The target is an L7Ae-like 50S ribosomal protein from a Bacillota bacterium, and the binder is a nanobody. The site combines a largely hydrophobic patch, where strands meet a helix, with more polar loops alongside it.

Target sequence: MAISGSECGTSLSVGTKQTKLAIEKGEAVKVFIAGDADAKLVEPIAELCRELGIPLVSVVSMRELGKACGIQVGAAAAAMVRK

Starting nanobody: QVQLQESGGGLVQAGGSLRLSCATSTHLGNLVVVAWFRQAPGKEREFVAVLWIGLGVSDYANSVKNRFTISRDNAKNTVYLQMNSLKPEDTAVYYCAAAISGASSLSADDYDNWGQGTQVTVSS

The predicted pose of the binder on its target:
Amino acid sequence: MAISGSECGTSLSVGTKQTKLAIEKGEAVKVFIAGDADAKLVEPIAELCRELGIPLVSVVSMRELGKACGIQVGAAAAAMVRK
Amino acid sequence: QVQLQESGGGLVQAGGSLRLSCATSTHLGNLVVVAWFRQAPGKEREFVAVLWIGLGVSDYANSVKNRFTISRDNAKNTVYLQMNSLKPEDTAVYYCAAAISGASSLSADDYDNWGQGTQVTVSS
């Protein structure tokens, strides 16, 4: 029996493409960007967040954001997603 | 392997409060998420609350939102669940769970490390 009604709240989408997609789908409730990420990669995400009123949080580095997301590599951006 | 130890459960009257503790065998900074689940007799284990350690954000099941608060004490390597305005339907064994790698889902299957559970009984 596949009862999973206990799955509530948010999850993470990690990466610039996944973050932008989550924002465009209206699923992102908070977005994180790394302070040392290439501005060309993260500025479009920051602009979308400003336009849509999505809280944007800076994390000190791609290494720290990747670690916080539980992946083995750095991450330039991530989104908390509510479904 | 991370070891988790819950404590703080017990018997309490409806409307009362309890604080559960989840002591971890490692520095909290080594964890990605710590979560609380609960299981009532004859029911599946259900999500209660989650804390994303490195991100510093939390979320809750709708049934406990505004009544329960998840928090941490880094010096003690401990995560807490403050449970206020308790109801008989909150009666369950409460489990602490942790993951050291990220997951896209907060289902119980995504957690690698579990405590033994602590009983919470709320009488009417």

Every verdict on binding comes from a predicted assessment of the interface, and the structures too are computed rather than measured. Residues are numbered sequentially along each chain, with no antibody numbering scheme.

At the start, the nanobody's CDR2 lays W52, L55 and V57 across target L12, F32, A68 and M80, while its D59 pairs with target R82. CDR3 meets the target's E7 to S11 stretch and, together with CDR1, reaches target G70.

## Mutant 1: D59N

D59N is predicted to weaken binding. In the starting design, this CDR2 aspartate rests against target T10 and forms a salt bridge with R82. Asparagine has nearly the same shape but no charge, and the mutant cannot be placed reliably on the target, which suggests that the ion pair matters.

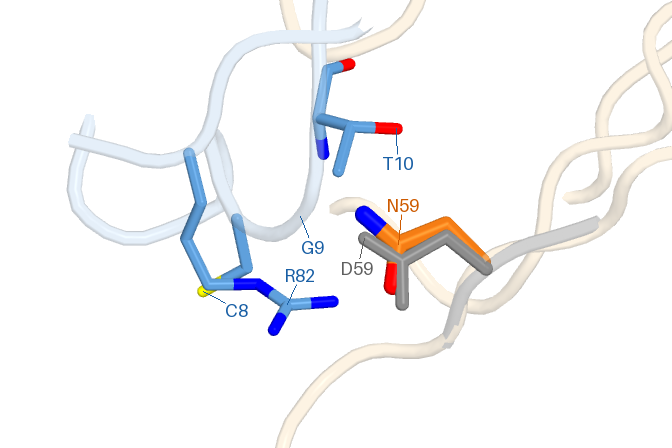
D59N overlaid on the earlier pose, with the old side chain gray, the new one orange and target C8, G9, T10 and R82 blue. Dashes in these pictures mark polar contacts in a single prediction; the text follows the consensus of the predictions, so the two can differ.

## Mutant 2: W52V

W52V ranks worse than the starting design. The CDR2 tryptophan spans target L12 and M80, two hydrophobic strand residues. Valine is also nonpolar but probably too short to cover both, and no dependable pose emerges.

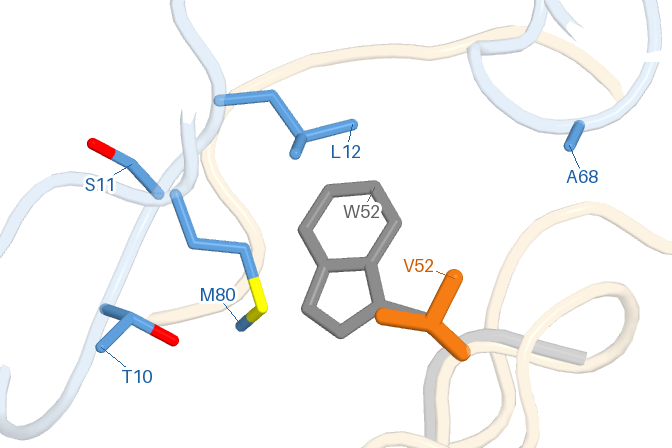
W52V overlaid on the earlier pose, near target L12 and M80.

## Mutant 3: S101V

S101V, in CDR3, is expected to help, and this mutant becomes the working design. Serine and valine both only graze target G70, so the contacts do not explain the gain. The branched side chain may restrict the loop's conformation, but that is conjecture.

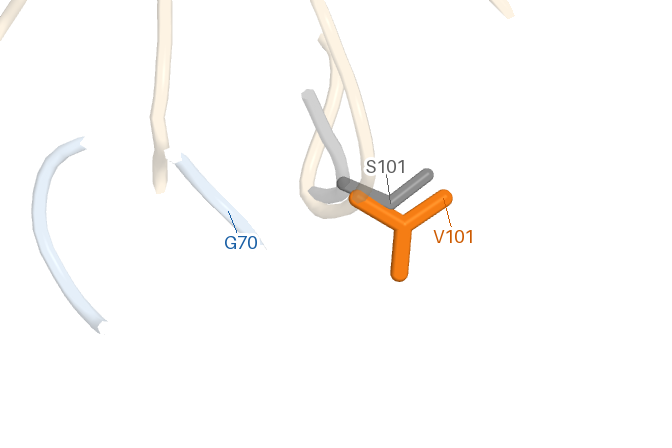
S101V beside target G70.

## Mutant 4: V57T

V57T ranks far worse than the working design. The CDR2 valine sits against target M80, and threonine replaces one of its methyl groups with a hydroxyl. The pose becomes uncertain, plausibly because a polar group is costly to bury against methionine even when the shape is preserved.

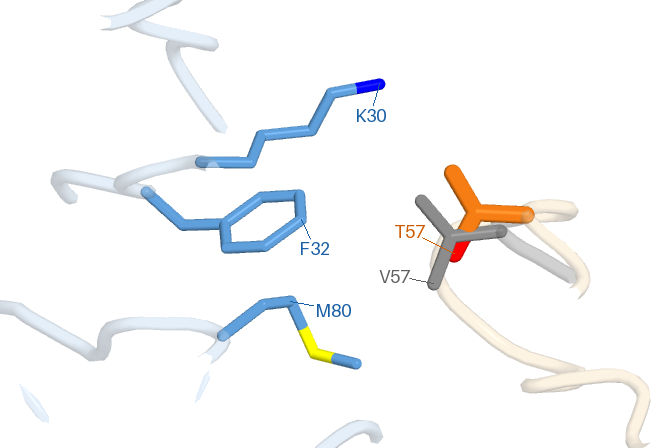
V57T on the earlier pose, with target K30, F32 and M80.

## Mutant 5: L31S

L31S is predicted to weaken binding sharply. This CDR1 leucine has no persistent contact with the target, yet serine leaves the complex poorly defined. No lost contact accounts for that, though the leucine might support the nanobody's own loop structure.

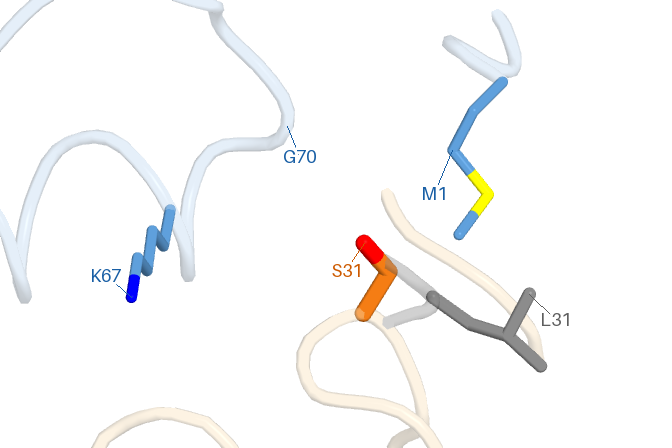
L31S with target M1, K67 and G70.

## Mutant 6: G54P

G54P is expected to hurt badly. The CDR2 glycine only brushes A68 on the target helix, and the proline mutant finds no convincing pose. Proline restricts backbone angles, so it may distort the loop between the nanobody's W52 and L55.

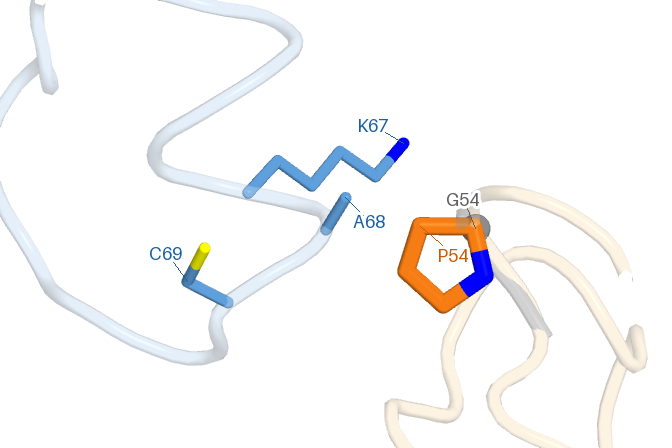
G54P on the earlier pose, beside target K67, A68 and C69.

## Mutant 7: D59E

With D59E, the design ranks worse. In the working design, the aspartate touches target C8, hydrogen-bonds to T10 and pairs with R82. Glutamate keeps the salt bridge but loses the other contacts, although nanobody S107 gains packing against target E7. Together with D59N, this suggests that the position needs both the charge and the shorter reach.

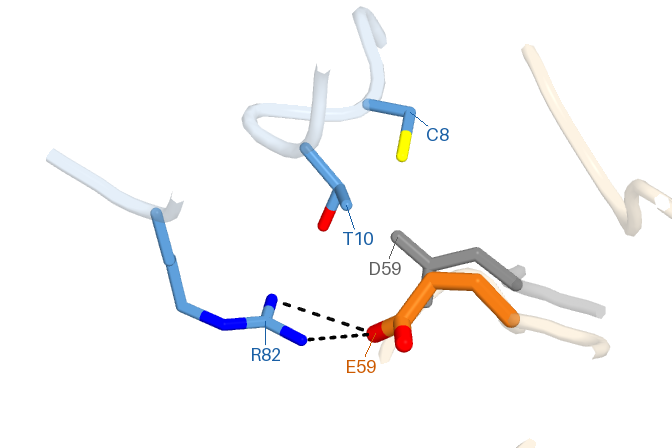
D59E among target C8, T10 and R82.

## Mutant 8: L55D

A large loss of predicted binding follows L55D. The CDR2 leucine nestles among target L12, F32 and A68, where the strands meet the helix. Aspartate would bring a charge into these nonpolar surroundings, a likely reason that the mutant has no reliable pose.

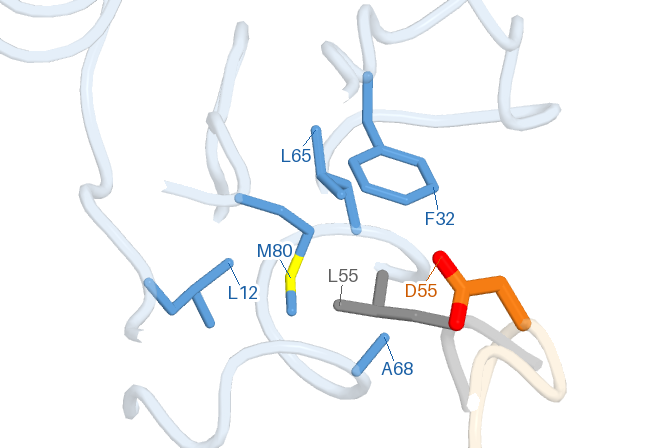
L55D on the earlier pose, with target L12, F32, L65, A68 and M80.

## Mutant 9: S104V

S104V leaves the ranking essentially unchanged and is not kept. The CDR3 serine lightly touches target S11 and L12, whereas valine packs against L12 in a shifted pose. The added hydrophobic contact brings no evident net benefit.

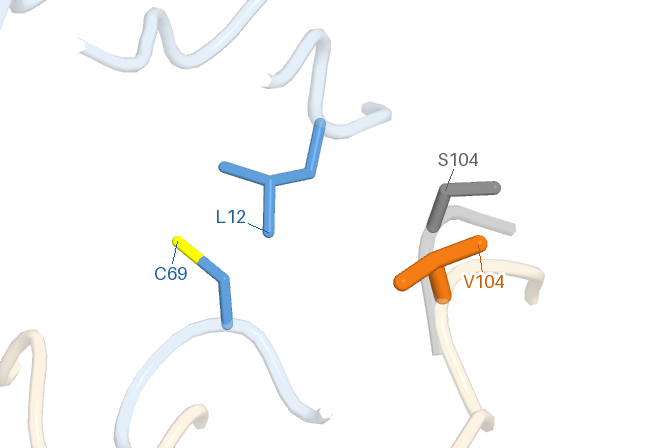
S104V near target L12 and C69.

## Mutant 10: G54F

G54F ranks far below the working design. Where glycine just reaches target A68, phenylalanine adds a bulky ring, and the nanobody's placement becomes doubtful. As with proline, either crowding or the loss of glycine's backbone freedom could be responsible.

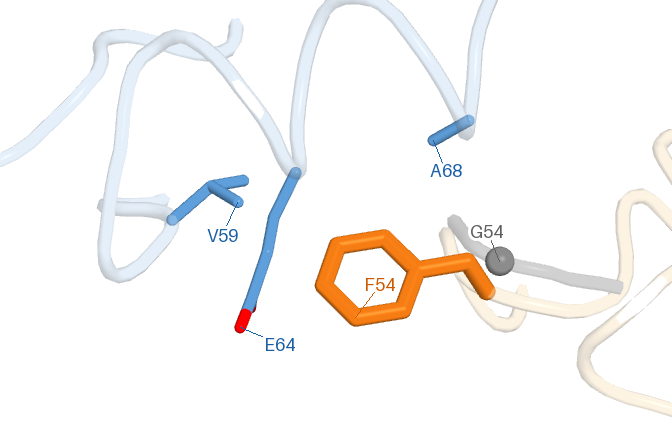
G54F with target V59, E64 and A68.

## Mutant 11: W52V

W52V, now on the design carrying S101V, is predicted to weaken binding greatly. Tryptophan again covers target L12 and M80, and valine again gives no trustworthy pose. The CDR3 mutation apparently does not relieve the need for a broad side chain here.

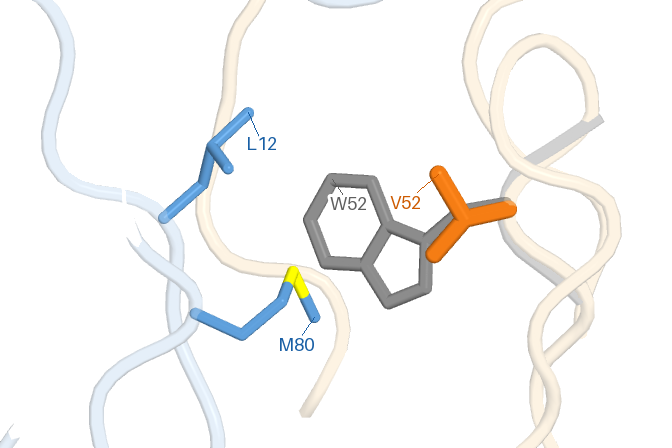
W52V overlaid on the earlier pose, against target L12 and M80.

## Mutant 12: S104L

S104L is expected to hurt considerably. Serine's light touch on target S11 and L12 gives way to an ill-defined complex. Since valine is tolerated here, hydrophobicity alone is an unlikely cause, and leucine's longer reach may crowd the target strand.

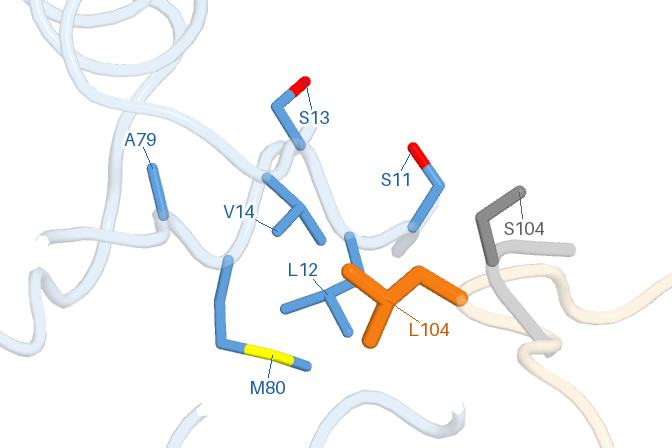
S104L on the earlier pose, with target S11 to V14, A79 and M80.

## Mutant 13: G102N

G102N is predicted to strengthen binding substantially and joins S101V in the working design. The CDR3 glycine makes a backbone-to-backbone hydrogen bond with target G70. Asparagine instead packs against target L12 and hydrogen-bonds to its backbone, and the pose shifts.

Nanobody W52 now also meets target S11, and nanobody S105 bonds to the backbone of target T10 through both its own backbone and its side chain. Framework F47 loses its contact with target C8. An amide suits exposed backbone groups, and the gain may reflect this whole rearrangement as much as the asparagine's own bond.

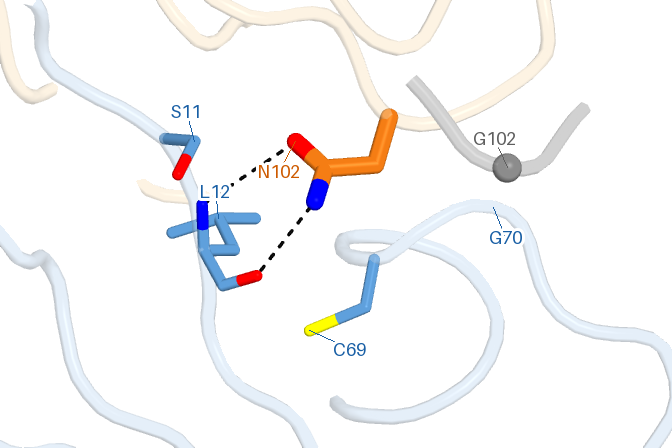
G102N with target S11, L12, C69 and G70.

## Mutant 14: S104D

S104D ranks better and is carried forward. Serine now skims target T10 and S11, and aspartate adds only a glancing contact with G9. Elsewhere, nanobody W52 gains a hydrogen bond to target T10, while nanobody V32 loses its packing against target G70.

With no salt bridge to explain it, the benefit may be indirect, through a small adjustment of the loops. Valine and leucine are tested here only without G102N, so they are not a strict comparison.

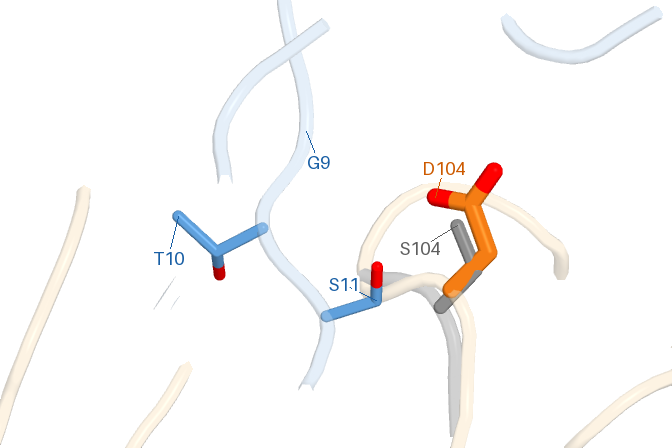
S104D beside target G9, T10 and S11.

## Mutant 15: W52Y

Predicted binding falls steeply with W52Y. By now the tryptophan lies against target T10, S11, L12 and M80 and hydrogen-bonds to T10. Tyrosine holds no lasting contact, and the pose shifts, separating nanobody D59 from target R82 and costing nanobody S105 a hydrogen bond and packing with target T10. Aromatic character alone seems insufficient, and the indole's size and geometry probably help seat the whole interface.

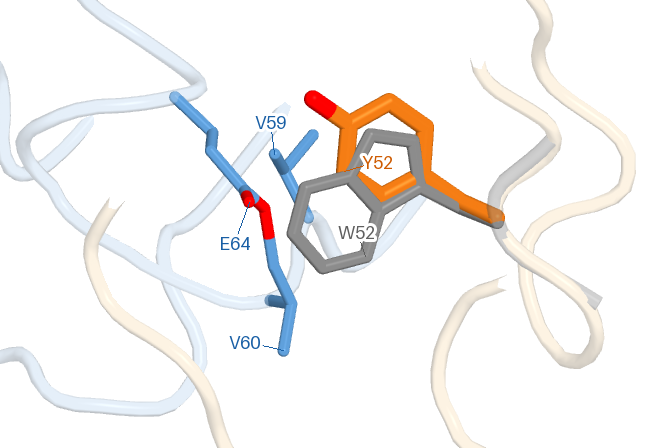
W52Y with the old binder overlaid on the new pose, near target V59, V60 and E64.

## Mutant 16: L55Y

L55Y ranks much worse. Leucine still fits among target L12, F32 and A68, while tyrosine yields no credible pose. Its rigid ring and hydroxyl may be too large or too polar for this hollow, which, given L55D as well, appears to prefer a medium-sized aliphatic group.

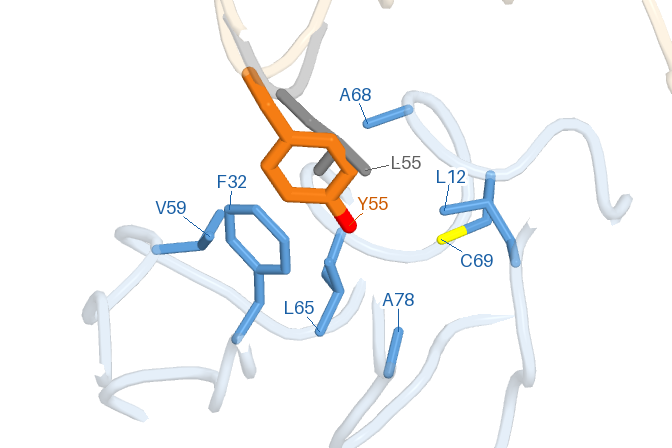
L55Y on the earlier pose, with target residues including L12, F32, L65 and A68.

## Mutant 17: G54S

G54S is expected to hurt severely. Glycine makes only slight contact with target A68, yet even serine leaves the pose unresolved. With proline and phenylalanine faring similarly, the likely explanation is a backbone conformation that favors glycine, or a lack of room for any side chain.

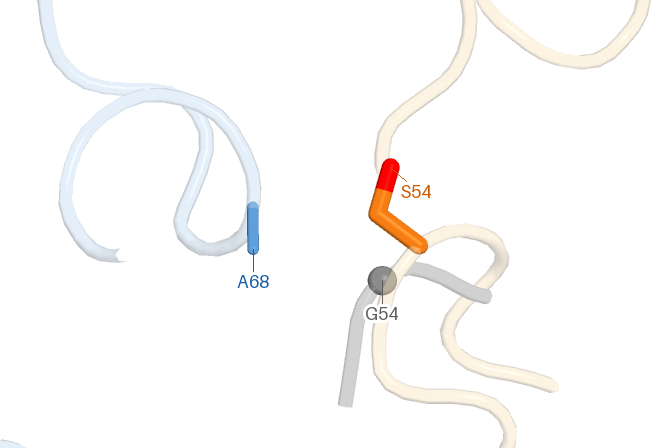
G54S beside target A68.

## The final design

The best design is mutant 14, carrying S101V+G102N+S104D, which ranks far better than the start and has a confidently predicted interface.

Final nanobody: QVQLQESGGGLVQAGGSLRLSCATSTHLGNLVVVAWFRQAPGKEREFVAVLWIGLGVSDYANSVKNRFTISRDNAKNTVYLQMNSLKPEDTAVYYCAAAIVNADSLSADDYDNWGQGTQVTVSS

CDR2 is unchanged and still covers the hydrophobic patch. In CDR3, N102 and S105 hydrogen-bond to target L12 and T10, and L106 lies along target E7, C8 and G9. At the margins, nanobody V32 touches target C69, and framework N62 meets target E7 with packing and a backbone hydrogen bond.

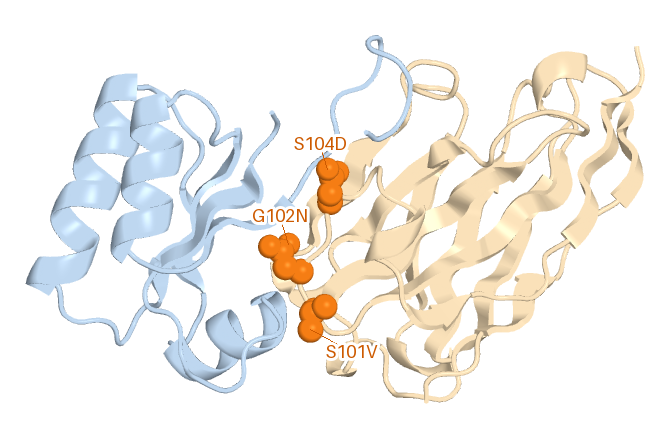
The final complex, with the target pale blue, the nanobody pale orange and the side chains of S101V+G102N+S104D as orange spheres.

## What this target wants

The predictions favor a closely fitted CDR2 over target L12, F32, A68 and M80: tryptophan at binder position 52, leucine at 55 and nonpolar valine at 57, with glycine at 54. Beside that patch, they favor a short acidic side chain at 59, able to reach both target R82 and T10.

CDR3 offers more room for change. The preferred combination is valine at 101, an asparagine at 102 that bonds to the target backbone, and aspartate at 104, with S105 engaging target T10. Of these mutations, G102N brings the largest predicted gain.

The predictions argue against polar groups on the hydrophobic patch, smaller replacements for W52, a neutral or longer residue at 59, and leucine at 104. They also favor leaving the binder's L31 and G54 alone, even though these make little or no contact with the target.